Student: The target is acyl-coenzyme A thioesterase THEM4 from Vibrio.

Target sequence: MFIHTPINHQQCAVCCQPFFNSHSVIQFRVMSDGGVLGEIVATEKVQGYQGVMQGGAISALHDTAMTHCLFSRNVCAMTAQLNVRFIKPVPLHTLIQVEAHCVKSKRGLYVLQSSIFINGQCYSTAEAKFMEHRCTA

Starting minibinder: DALESVYKIIEKLKESGYYAGALLGSKNVIYMTVAEKETDVYLLFIDIYIKDKGYEVDIYGPEMSEEEAKAYAKKQKELRKLLIKLLKEYLNQ

Co-folded model of the target and the binder:
Amino acid sequence: MFIHTPINHQQCAVCCQPFFNSHSVIQFRVMSDGGVLGEIVATEKVQGYQGVMQGGAISALHDTAMTHCLFSRNVCAMTAQLNVRFIKPVPLHTLIQVEAHCVKSKRGLYVLQSSIFINGQCYSTAEAKFMEHRCTA
Amino acid sequence: DALESVYKIIEKLKESGYYAGALLGSKNVIYMTVAEKETDVYLLFIDIYIKDKGYEVDIYGPEMSEEEAKAYAKKQKELRKLLIKLLKEYLNQ
Repeated sequence: MFIHTPINHQQCAVCCQPFFNSHSVIQFRVMSDGGVLGEIVATEKVQGYQGVMQGGAISALHDTAMTHCLFSRNVCAMTAQLNVRFIKPVPLHTLIQVEAHCVKSKRGLYVLQSSIFINGQCYSTAEAKFMEHRCTA
Repeated sequence: DALESVYKIIEKLKESGYYAGALLGSKNVIYMTVAEKETDVYLLFIDIYIKDKGYEVDIYGPEMSEEEAKAYAKKQKELRKLLIKLLKEYLNQ
């Protein structure tokens, strides 16, 4: 149910230690449709403008969600391209849900999409291309 | 409907001092999460499966070390009691 990182990813600054706040490591689980779901509360640690999450941190949240979707499929891959849409400012101190799905895979190339929601309202979307590599160091 | 009732539960949880949120997935599953406000620690996850004739509800905790599980056991138990009450009131569960 919960998704674990491969051995060559266990030092990740974003998903293997508190990044968005001071106490919680983001956890991902598989949804019924084969996508992945993660949750986080962002704090001043990742603040950009007053009271809102920094755009790079939003991008990191998208990337880690899509990477975990690949981990759930026993795939290790490097981000080759990441395209992020910032639709609404993401407030701090609010429960944020991010989901990610694999939309295409062929010959070691994976295209994924992710979306960030607060209570079902979409605040940001992303699409990325990943190139497969070994899960070993 | 079920999602509208869940958002009422979310508001009650926020009034009780939690972070809470819910998302409807593509397979008619509502994914609810409740976290502690002071520490941002996840306390409980709630998966609500929308069926033709009612709901199936799964309430479970995050992955925790033995030390974390002991530290949060009381808070999880208190939250579970509140969730069961709210689920009964708003989803007739």

Tutor: Every structure and binding effect we discuss is computed, not measured.

Student: After Y19A, does the binder bind more or less avidly?

Tutor: Far less avidly, the prediction says. Y19, on the binder's first strand, rests against target V41 and H93 and hydrogen-bonds to H93. With alanine there is no reliable pose, which suggests that this patch needs a larger side chain.

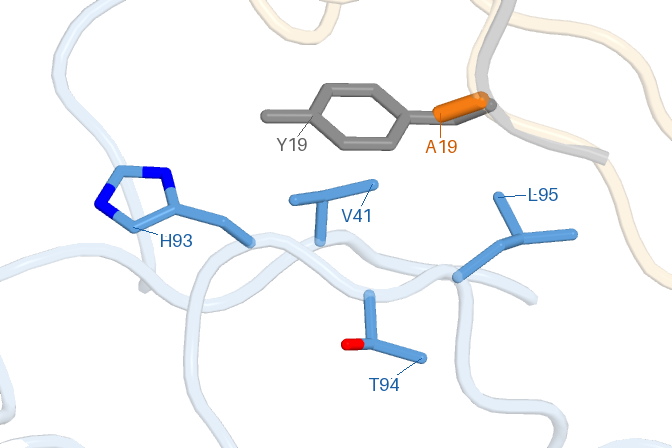
Y19A, with the old side chain gray, the new one orange, and target V41, H93 and L95 blue. Throughout, dashed lines are the polar contacts of just the one model drawn; a bond that most other predictions lack is treated as absent in the text.

Student: Is binding preserved, improved or reduced following E63Q?

Tutor: Greatly reduced, in the model. Both versions of this binder loop residue touch target F2 and hydrogen-bond to H4 and, through their backbone, Q27, but glutamine packs against Q27 instead of H4. That shift is small, so the lost negative charge may matter more.

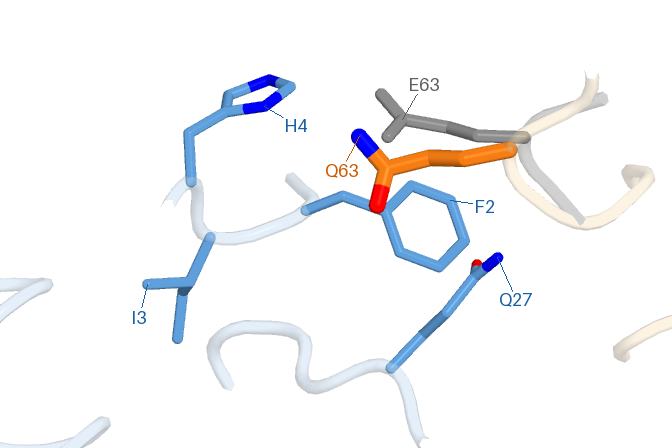
E63Q beside target F2, H4 and Q27.

Student: Is the I10M/Y60V mutant an improvement or a regression over the parent sequence?

Tutor: A large predicted regression. Binder I10, in the first helix, only grazes target N119, whereas Y60, on the binder's fourth strand, lies against target F2 and R29 and hydrogen-bonds to R29. The mutant cannot be placed confidently. Losing tyrosine's ring and hydroxyl is a plausible cause, but neither edit is isolated.

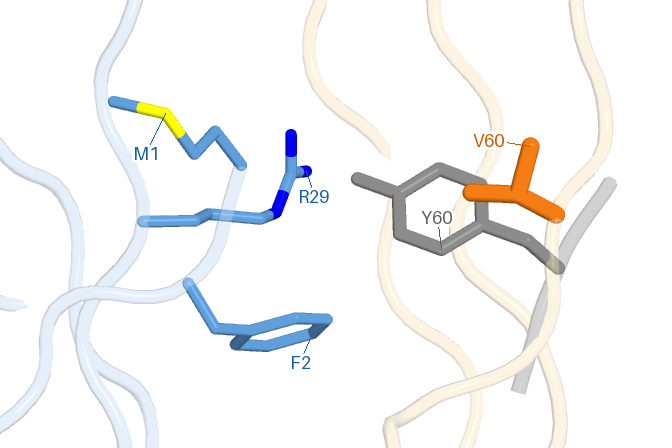
Y60V near target F2 and R29.

Student: After K27R, how well does this binder bind?

Tutor: Less well than before, by prediction. The binder's loop lysine touches target S32 and D33. Arginine keeps the positive charge but touches only D33, so it may fit less well in this parent sequence.

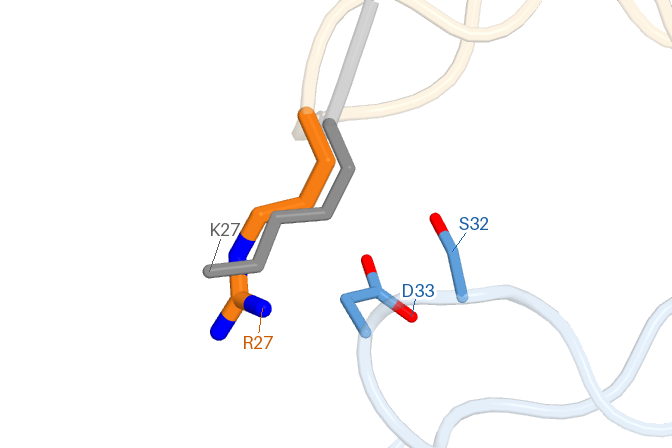
K27R with target S32 and D33.

Student: Before I put F45H on the order sheet, does it hurt binding?

Tutor: No, it is predicted to help. On the binder's third strand, histidine keeps phenylalanine's packing against target F2 and R29 and adds a hydrogen bond to R29, although binder D40 loses its packing against target N21. A ring that can accept a hydrogen bond probably suits the arginine better. F45H joins the parent sequence.

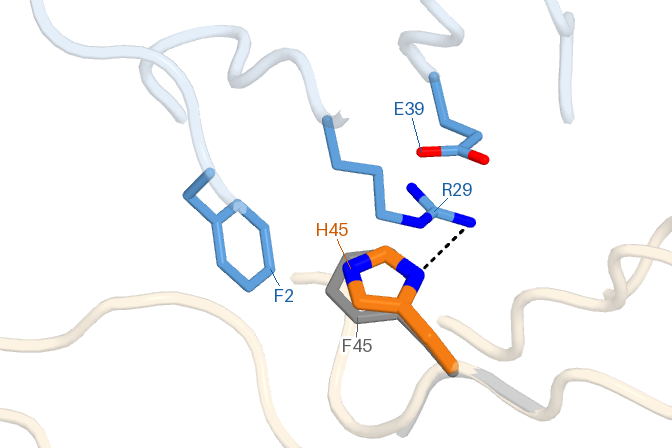
F45H beside target F2, R29 and E39.

Student: I only have budget for mutants that improve binding. Does L23A qualify?

Tutor: It doesn't; predicted binding falls sharply. This residue on the binder's first strand keeps its backbone hydrogen bond to target Q97, but alanine rests against Q97 and no longer reaches F117. The lost hydrophobic contact is the likely cost.

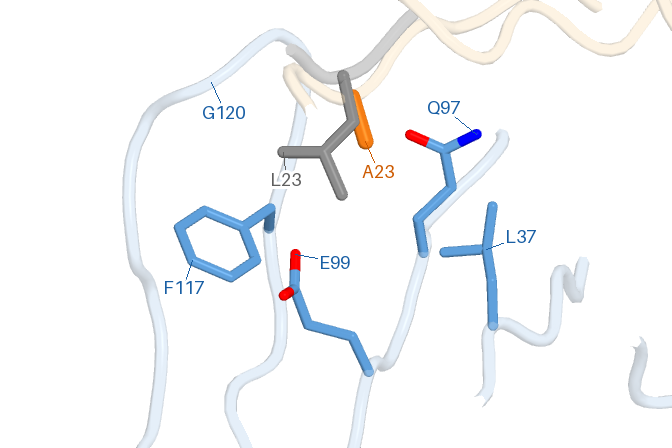
L23A near target Q97 and F117.

Student: After Y19F/A22E, is binding more or less avid?

Tutor: Far less avid, as modelled, with no dependable pose. In the parent sequence, binder Y19 touches target V41 and H93, and the backbone of binder A22 hydrogen-bonds to target N119. One edit removes a hydroxyl and the other adds bulk and charge; this mutant alone cannot separate them.

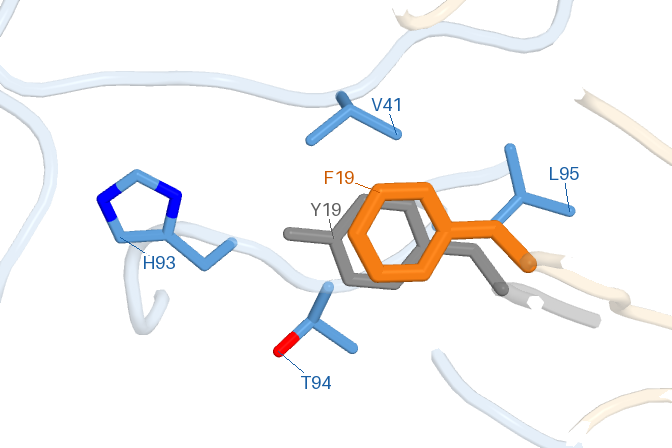
Y19F with target V41, H93 and L95.

Student: Does D40T preserve, improve or reduce binding?

Tutor: It improves predicted binding. The binder's loop aspartate touches target V41 and makes a backbone hydrogen bond to target S24. Threonine hydrogen-bonds to target N21 and S24 and packs against N21 and V41. Elsewhere, binder Y19 gains contact with target L95, and binder T33 a hydrogen bond to target R29. A small, uncharged residue may suit this spot better. D40T is carried forward.

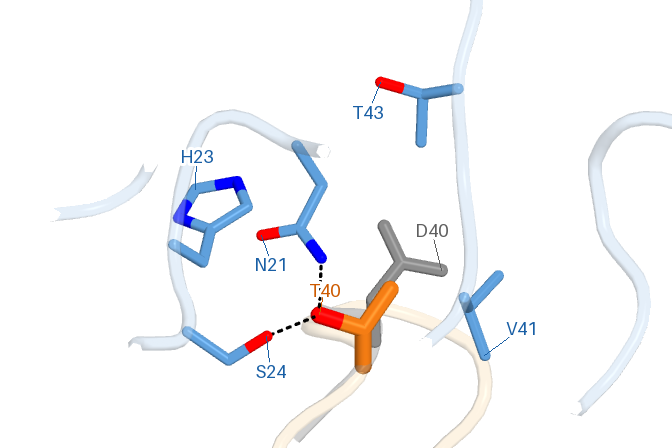
D40T among target N21, S24 and V41.

Student: Is K27E an improvement or a regression?

Tutor: A large regression in computed binding. Glutamate keeps lysine's contacts with target S32 and D33 and even adds a hydrogen bond to S32. However, it puts a negative charge beside D33, and repulsion probably outweighs that bond.

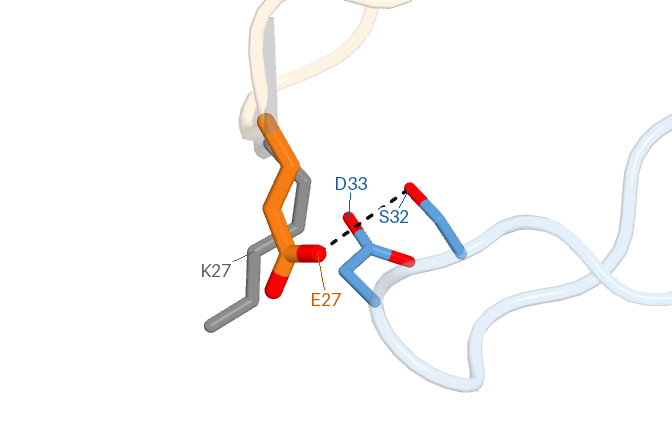
K27E beside target S32 and D33.

Student: How well does the binder bind after I10V/Y42I?

Tutor: Better than before, the model says. Binder position 10 still only brushes target N119. At binder loop position 42, isoleucine keeps the packing against target E39 but gives up tyrosine's hydrogen bond to its backbone. Binder Y19 also loses target L95, and binder Y31 and T33 lose hydrogen bonds to target S32 and R29, respectively. These contacts don't explain the gain, and neither edit can take sole credit. Both enter the parent sequence.

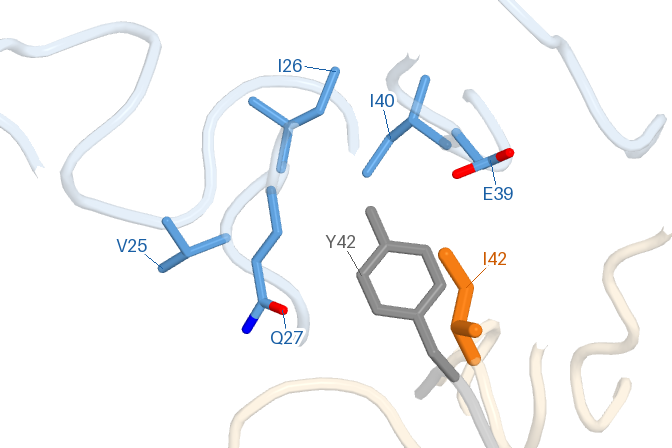
Y42I near target Q27 and E39.

Student: Before I order K27R on this parent sequence, does it hurt binding?

Tutor: No, here it is predicted to be essentially neutral. Arginine now keeps contact with both target S32 and D33, and binder Y31 regains its hydrogen bond to S32. An edit's effect can evidently depend on the surrounding sequence. Lysine stays.

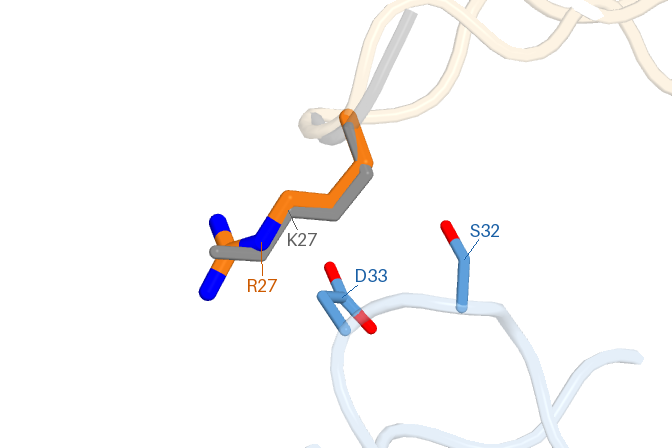
K27R next to target S32 and D33.

Student: Does K27Y qualify for my improvements-only budget?

Tutor: It doesn't; predicted binding is flat. Tyrosine touches target S32 and D33 as lysine does, and binder S26 gains packing against D33. Positive charge therefore seems dispensable here, even though negative charge fares badly.

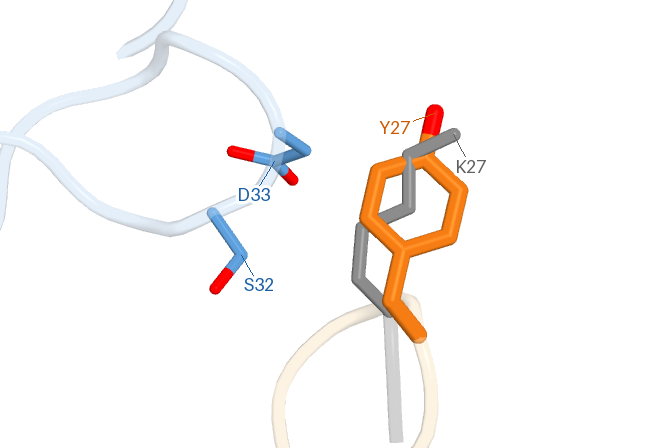
K27Y with target S32 and D33.

Student: After G61K, does the binder bind more or less avidly?

Tutor: Apparently neither; modelled binding looks unchanged. Glycine and lysine in this binder loop both merely skim target F2, so the added side chain has little to engage.

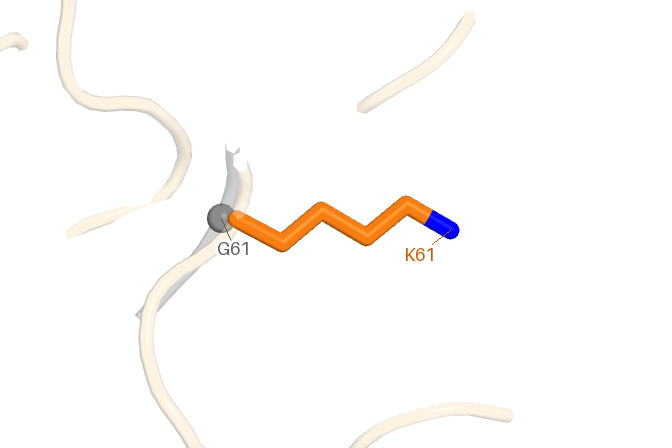
G61K, with no target residue close enough to be drawn.

Student: Is binding preserved, improved or reduced following T40A?

Tutor: Preserved, by prediction. Alanine loses the hydrogen bond to target N21 but still touches V41, while binder Y7 gains a hydrogen bond to the backbone of target G120. The earlier gain from D40T may thus owe more to removing aspartate than to adding a hydroxyl. Threonine stays.

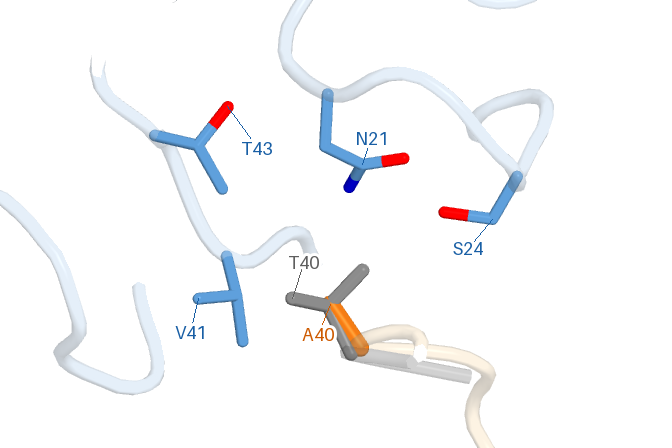
T40A near target N21, S24 and V41.

Student: Is L23M/Y49L an improvement or a regression?

Tutor: Neither; it is predicted to perform on par. Methionine keeps leucine's packing against target Q97 and F117, consistent with a need for hydrophobic reach. On the binder's third strand, Y49 hardly meets target S32, and leucine there makes no lasting contact. Neither edit is kept.

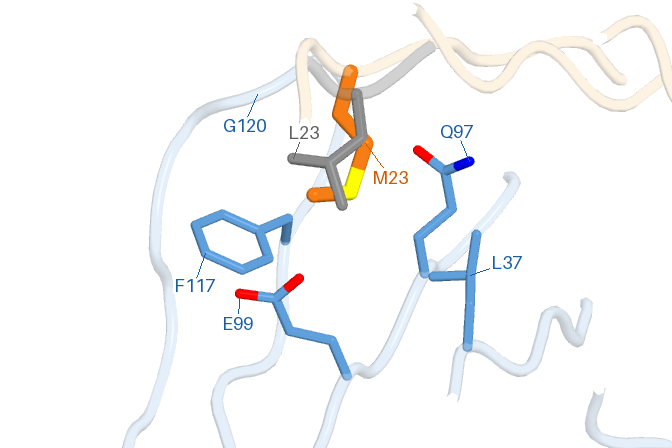
L23M beside target Q97 and F117.

Student: After Y19F alone, how well does the binder bind?

Tutor: About as well as before, in the model. Phenylalanine loses the hydrogen bond to target H93 but still lies against V41 and H93, so the ring seems to be what counts. This points to A22E in the earlier double mutant, although the parent sequence has since changed.

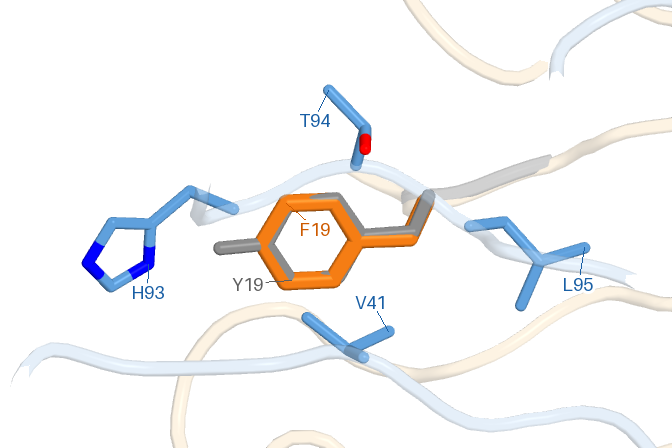
Y19F beside target V41 and H93.

Student: Which design is best overall?

Tutor: The one carrying I10V/D40T/Y42I/F45H. Its predicted binding is far better than the starting design's, and its interface is modelled with confidence.

Final sequence: DALESVYKIVEKLKESGYYAGALLGSKNVIYMTVAEKETTVILLHIDIYIKDKGYEVDIYGPEMSEEEAKAYAKKQKELRKLLIKLLKEYLNQ

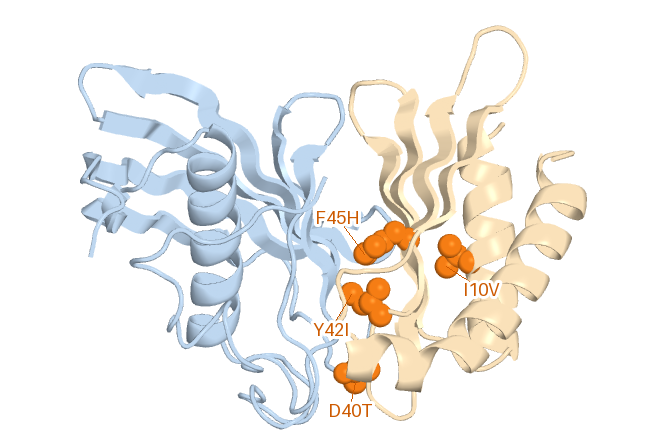
The final complex, with the target pale blue, the binder pale orange and the I10V/D40T/Y42I/F45H side chains as orange spheres.

Student: What does this target want from a binder?

Tutor: The predictions favor an aromatic ring at binder position 19 against target V41 and H93, and leucine or methionine at 23 against target F117. Around target F2, R29 and H4, they favor histidine at binder position 45 and glutamate at 63, probably alongside tyrosine at 60. Binder position 40 does best small and uncharged, while isoleucine at 42 is supported only together with valine at 10. Binder Y31 and T33 also sit in the interface, against target M31 and E39 respectively, but their preferences are untested.

The predictions argue against alanine at binder positions 19 or 23, glutamine at 63 and probably glutamate at 22. Binder position 27 tolerates lysine, tyrosine and, depending on the parent sequence, arginine, but a negative charge there, next to target D33, is best avoided.